# A minibinder against a tyrosine-bearing helical surface

A tyrosine sits among methionines and leucines on one helical face of an ArsR/SmtB family transcription factor from Eremococcus coleocola. What should an 85-residue minibinder set against that face? Every structure and outcome here is computed, and none comes from an assay.

Target: MNNLAKLLQEATPLLDVLRDEQRQAILLMILENKELNVNSITEKSELSRPPIFHHFKLMTQAEVLRFRKQGVHRFYRMNFDCIMPVMKERYESLAQLQALQETPHPE

Starting binder: MSDIDIFYAMLYGMRAAKEPGEEEEFVKMLEEAAENHPNKSFRFFAKLALYFMEYFGKYFGPKPPEYKKAYKKFEEIIKKELENQ

Co-folded model of the target and the binder:
Amino acid sequence: MNNLAKLLQEATPLLDVLRDEQRQAILLMILENKELNVNSITEKSELSRPPIFHHFKLMTQAEVLRFRKQGVHRFYRMNFDCIMPVMKERYESLAQLQALQETPHPE
Amino acid sequence: MSDIDIFYAMLYGMRAAKEPGEEEEFVKMLEEAAENHPNKSFRFFAKLALYFMEYFGKYFGPKPPEYKKAYKKFEEIIKKELENQ
């Protein structure tokens, strides 16, 4: 029987993208402002532009972020339509695994 | 339990609350965690769960019949993580 933590860690690449602390910081900035471009993130971060650009590429490929183009600029926002079904599937798996591990014991 | 699994517990706990007092209390726990938990990822996932509140109905649908039992388990998980410094 797979342990619950291992199963949940292997469920989706999306969740692996969310584990990185630098990506988490970028996502918080986007959440707080609803939509941001790379220049805004660079101004608010000590990271240089190439590492930040790489993070946006990874998050877009994993469908955590979505963008719209305005001229040469990309404005990024959370891609909830893709994130939430993945969270729902993992949530349902977690609840099912906890039910399977449920053994009667007095409390 | 990983930070991502705890994020799941946050979402499930909010979804599983049946009474107005239960949801408000659970949200208050998440707000405390979002500001004060020593682990950065836990703070991030608490904030993310709070932002997801407006999307719960669209993606999670009606509450399943086992919500009451599951709510207590997830409430315990979150309370234990909040007690860990």
């Amino acid at each position: 029987m797979n342990n619950l933590a291992k199963l949940l860690q292997e469920a989706t690449p999306l969740l692996d993208v969310l584990r990185d602390e630098q990506r988490q910081a970028i996502l918080l900035m986007i959440l707080e402002n609803k939509e941001l471009n790379v220049n805004s993130i660079t101004e608010k971060s000590e990271l240089s532009r190439p590492p930040i650009f790489h993070h946006f590429k990874l998050m877009t490929q994993a469908e955590v972020l979505r963008f719209r183009k305005q001229g040469v600029h990309r404005f990024y926002r959370m891609n909830f339509d893709c994130i939430m079904p993945v969270m729902k599937e993992r949530y349902e798996s977690l609840a099912q695994l906890q039910a399977l591990q449920e053994t009667p014991h007095p409390e | 339990m990983s930070d991502i699994d705890i994020f799941y517990a946050m979402l499930y706990g909010m979804r599983a609350a049946k009474e107005p007092g239960e949801e408000e209390e659970f949200v208050k726990m998440l707000e405390e965690a979002a500001e004060n938990h020593p682990n950065k990822s836990f703070r991030f996932f608490a904030k993310l769960a709070l932002y997801f509140m407006e999307y719960f109905g669209k993606y999670f649908g009606p509450k399943p019949p086992e919500y009451k039992k599951a709510y207590k388990k997830f409430e315990e998980i979150i309370k234990k993580e909040l007690e860990n410094q």

Each mutant is made from the current lead and compared with it.

## Helix 3, helix 1 and the loop after helix 3

With K47L and F60Y, does the binder hold on as well as before? No, it is predicted to hold less well. K47, in helix 3, lay against target L28 and formed a salt bridge with E32, while loop residue F60 touched target M84. Leucine cannot keep that bridge, but the mutant yields no reliable pose, so neither substitution can be singled out.

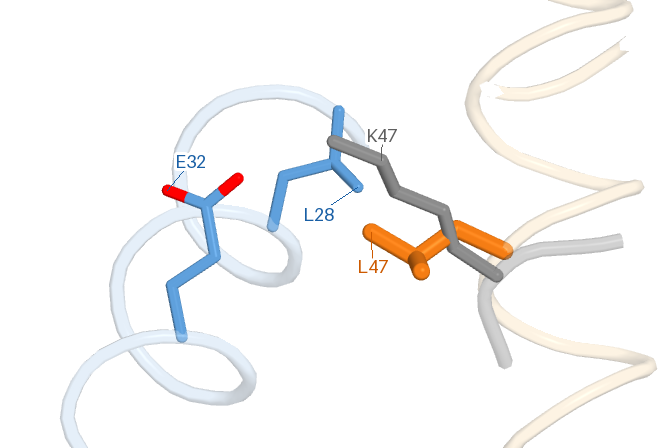
K47L beside target L28 and E32, with the old side chain gray, the new orange and target residues blue. Each close-up shows one of several predicted models, with close polar atoms joined by dashes; the text counts only contacts that most of the models share.

What about Y8F, M14L and E76K: better, worse or equivalent? Better, by prediction, and this becomes the current lead. In helix 1, Y8 touched target M87, K88, R90 and Y91; F8 meets L15, M87, R90 and L94. Shedding the hydroxyl plausibly suits these greasy neighbors, although binder D5 loses its salt bridge to target R90. Positions 14 and 76 make no steady contact, yet may share the credit.

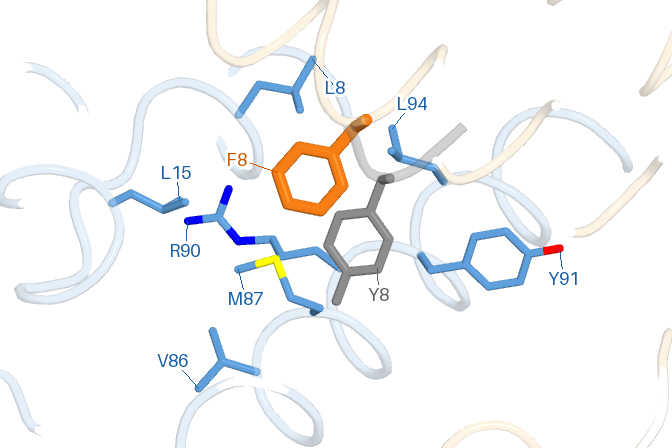
Y8F among target L15, M87, R90, Y91 and L94.

Is there a penalty for G61N? None; the prediction is a bonus, and we keep it. This loop glycine had no stable contact, and asparagine only grazes target Y91. The pose shifts, bringing binder F8 and L11 against that tyrosine, so the benefit may be indirect.

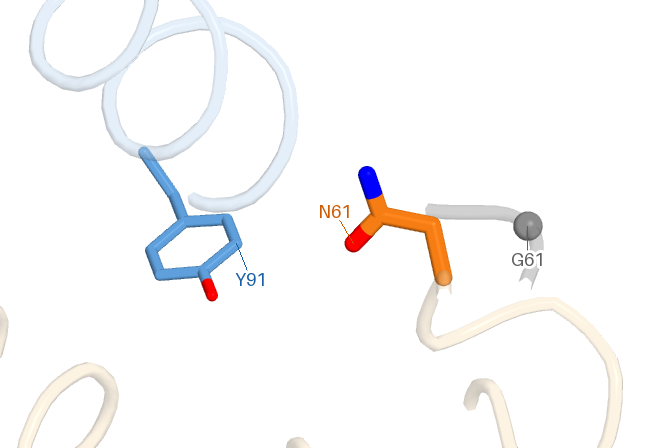
G61N near target Y91, with the old binder laid onto the new pose.

## The two ends of the binder

Does D5K hold on as well? No, its predicted hold is far weaker. Neither side chain makes steady contact from this helix 1 position, and binder Y67 and A70 lose target Q96 and Q98. Repulsion from target R90, the aspartate's earlier partner, is possible, but the contacts do not establish it.

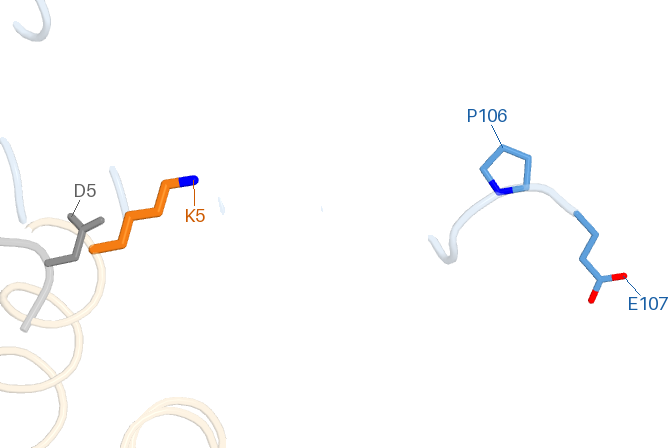
D5K with target P106 and E107.

How do S2D and Y67P compare? They give a better predicted binder, our new lead. Near the N-terminus, S2 hydrogen-bonded to target E21 and Q24; D2 instead forms a salt bridge with R19. In helix 4, Y67 lay against target A95 and Q96, contacts that proline gives up, while binder P62 gains a backbone hydrogen bond to target Y91. Either substitution could be responsible.

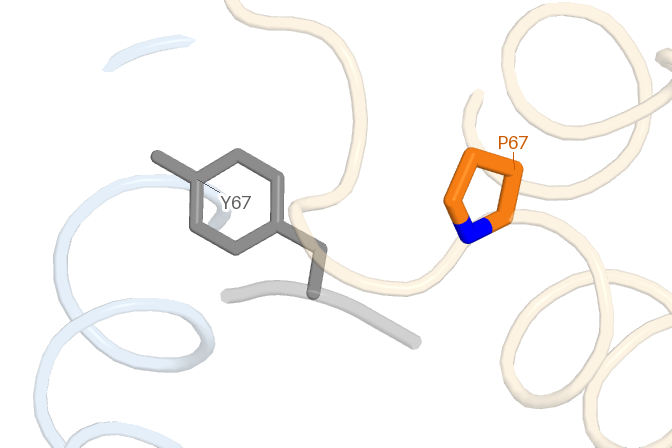
Y67P, with the old binder laid onto the new pose and no target residue close enough to draw.

## The hydrophobic face of helix 1

Any cost to F8I? Yes, a large predicted penalty. F8 reaches target M87, R90, Y91 and L94, whereas isoleucine keeps only R90 and L94, and the pose shifts. A short, branched side chain apparently cannot span what the flat ring covers.

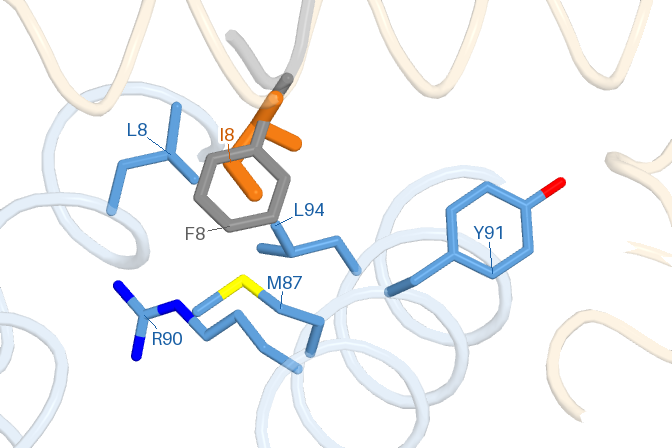
F8I among target M87, R90, Y91 and L94.

Does the grip survive I4N? No, it is predicted to be far weaker, with no trustworthy pose. I4 nestles against target L15 and R19, and a polar amide is probably a poor partner for that leucine and the arginine's hydrocarbon stem.

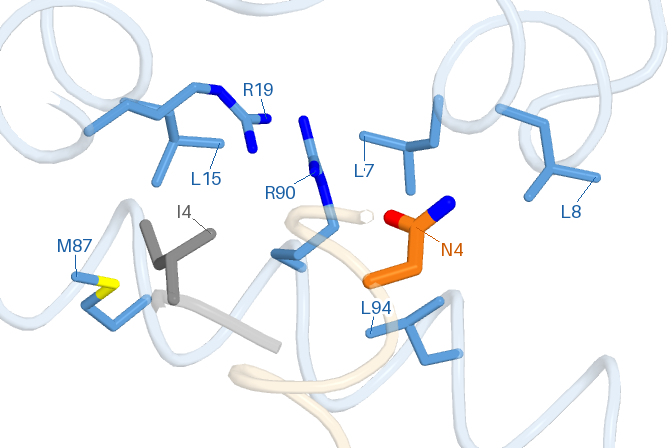
I4N near target L15 and R19, with the mutant laid onto the earlier pose.

Where do F7A, F8L and K40S leave us? With a far worse predicted binder and no dependable pose. F7 touched target M87, F8 covered its four partners, and K40, in helix 3, lay on target L28. Shrinking two neighboring rings plausibly hollows out the interface, though the three substitutions cannot be separated.

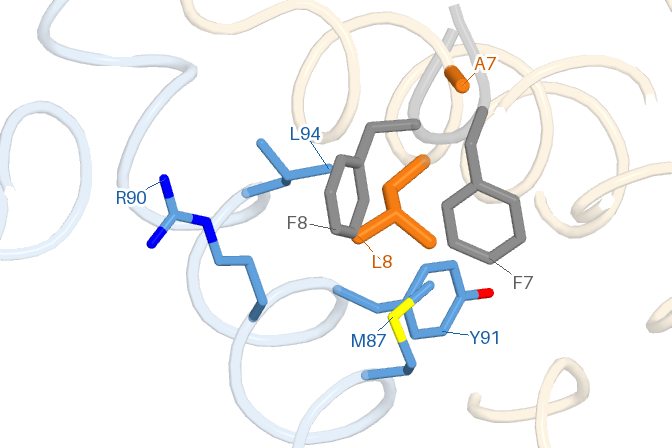
F8L and F7A beside target M87, R90, Y91 and L94.

Do we pay for Y12L? No, we gain in predicted binding, and this mutant takes the lead. Y12 touched target Y91, A95 and Q98; leucine trades polar Q98 for L94. The pose shifts, seating binder F45, Y51 and F52 on target L18, L31 and I83, and moving binder D3 away from like-charged target E21. A compact hydrophobe here seems to let helix 3 settle.

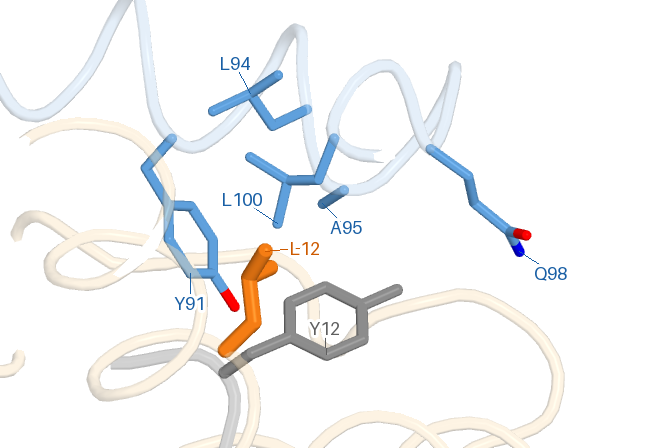
Y12L beside target Y91, L94, A95 and Q98.

## Helix 4 and positions behind the interface

With A9I, Y51F and F74N, is the hold as good? No, it is computed to be far poorer. Position 51 touches target L31 and F80 with either ring, and positions 9 and 74 have no steady contact before or after. Yet the pose moves, and binder F45, F52 and P62 lose target L18, I83 and Y91.

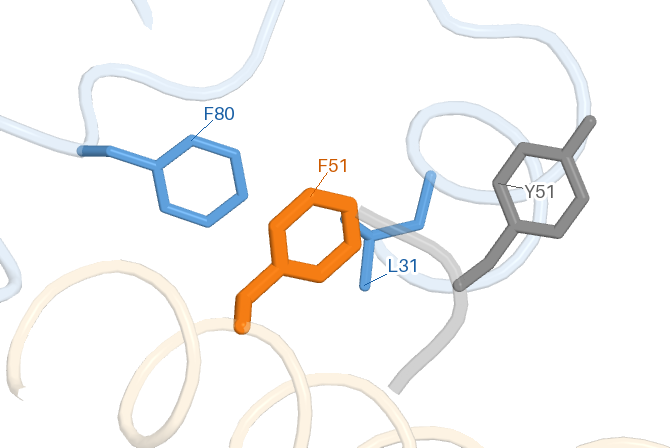
Y51F against target L31 and F80, with the old binder laid onto the new pose.

Is F74N alone better, worse or equivalent? Worse, by prediction. Neither residue engages the target, but the pose shifts and binder F45, F52 and F56 lose target L18, I83 and F80. Perhaps this helix 4 ring supports the binder's own fold, as an amide could not.

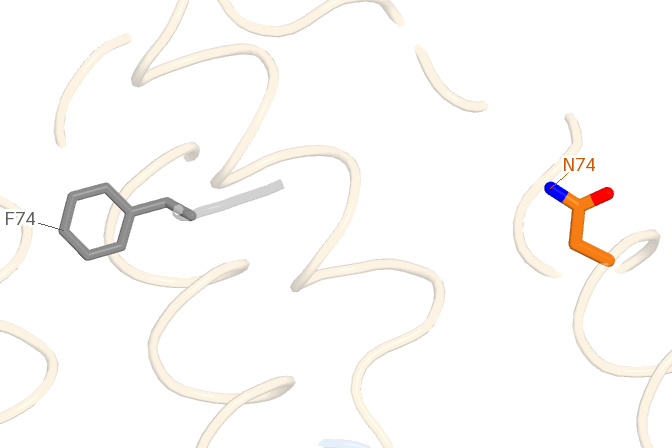
F74N, with the old binder laid onto the new pose and no target residue close enough to draw.

Does A70T carry a penalty? Yes, a large one in the model. This helix 4 position makes no steady contact either way, yet binder F45 leaves target L18 and P62 loses its hydrogen bond to target Y91. Threonine suits helices less than alanine does, but the contacts leave the size of the loss unexplained.

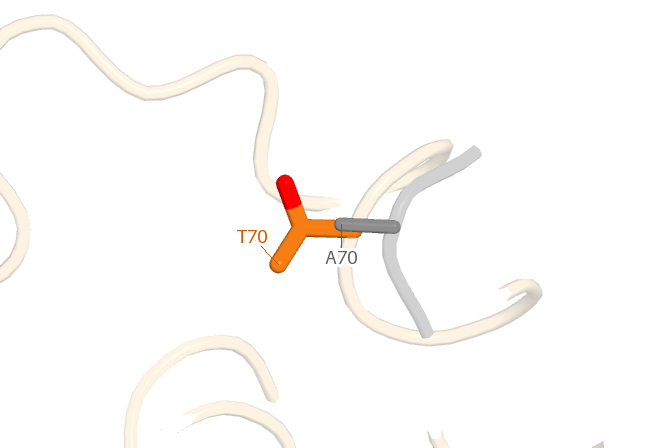
A70T, with no target residue close enough to draw.

Do A70T and F74N together preserve the hold? No, it is predicted to weaken, though less than with A70T alone. Both positions remain out of steady contact, while a shifted pose takes binder F45, Y51 and F52 off target L18, L31 and I83. The penalties evidently do not add.

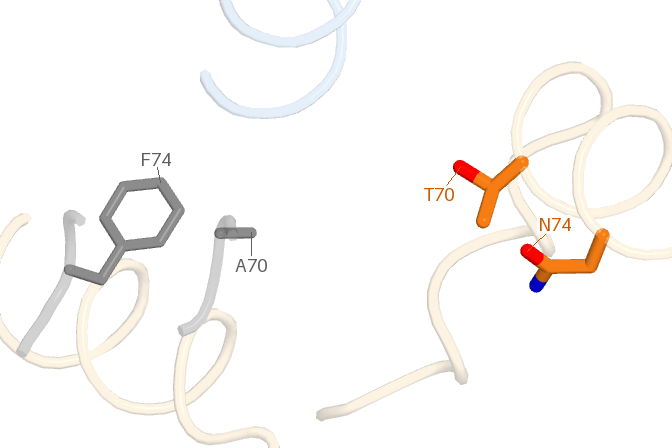
A70T and F74N, with the old binder laid onto the new pose and no target residue close enough to draw.

How should we judge D5E with F74N? As a far worse predicted binder. In the current lead, D5 again forms its salt bridge with target R90; the longer glutamate lies against target L8 instead. N74 still has no steady partner, and the pose shifts. Since F74N alone costs less, side-chain length at position 5 probably matters as well as charge.

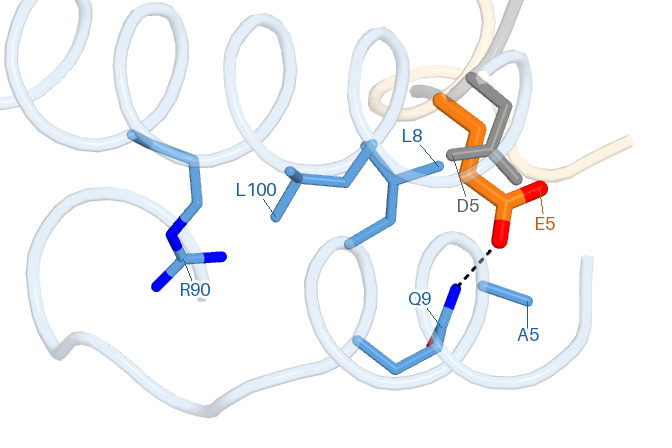
D5E near target L8 and R90.

## Position 51 and the loop before helix 4

Any penalty from Y51F, P62A and P64I? None predicted, and no bonus either, so the lead stands. F51 keeps target L31 and F80. A62 retains the hydrogen bond to target Y91, which needs only backbone, and adds packing on Y91 and E92. I64, like the proline, merely brushes target Y91 and A95, and now also Q98.

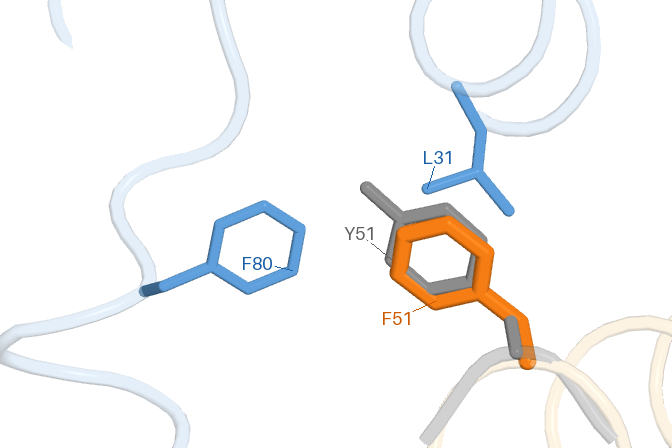
Y51F against target L31 and F80.

With F7L, Y51F and E66N, does the binder hold as well? No, far less well by prediction. L7 still touches target M87, F51 keeps its partners, and loop position 66 makes no steady contact, but binder F45 loses target L18. Y51F was tolerated in the previous mutant, so suspicion falls on the smaller side chain at 7 or the lost charge at 66.

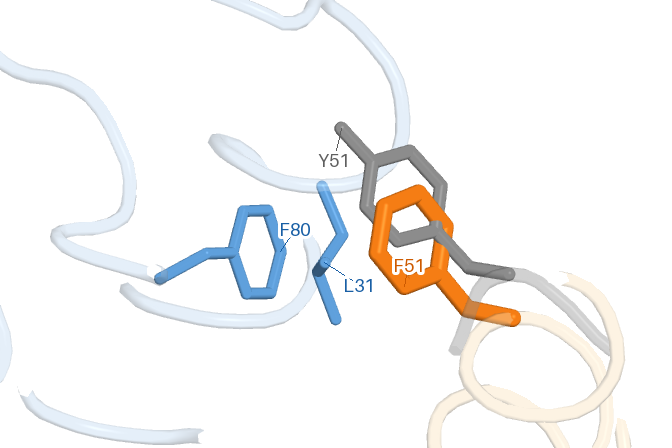
Y51F beside target L31 and F80.

## What this target wants

The best design is the Y12L mutant, carrying S2D, Y8F, Y12L, M14L, G61N, Y67P and E76K. It is predicted to bind far better than the start, with a confidently modelled interface.

Final binder: MDDIDIFFAMLLGLRAAKEPGEEEEFVKMLEEAAENHPNKSFRFFAKLALYFMEYFGKYFNPKPPEPKKAYKKFEKIIKKELENQ

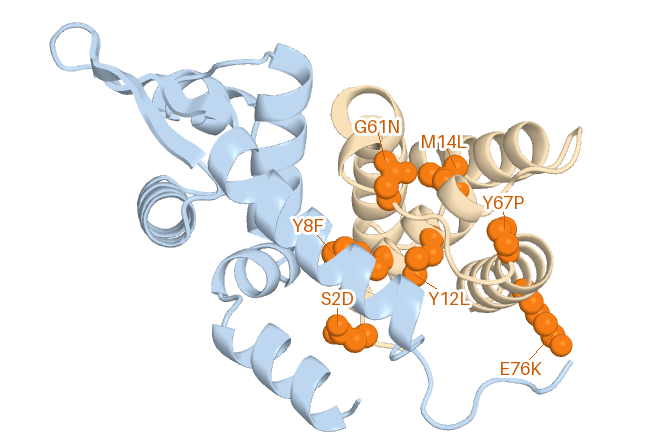
The final complex, with the target pale blue, the binder pale orange and side chains that differ from the start as orange spheres.

The predictions favor a hydrophobic helix 1 facing target L15, M87, Y91 and L94: isoleucine at binder position 4, phenylalanine at 8 and probably 7, and leucine at 12. From helix 3, the binder's aromatic F44, F45, Y51, F52, F56 and Y59 cover a patch including target L18, L28, L31, F80, I83 and M84. In the loop, binder F60 and the backbone at 62 engage target Y91. At the rim, binder aspartates at 2 and 5 pair with target R19 and R90.

The predictions argue against a polar residue at 4, a smaller one at 8, and lysine, or probably glutamate, at 5. They also favor leaving binder A70 and F74 alone, even though neither steadily touches the target.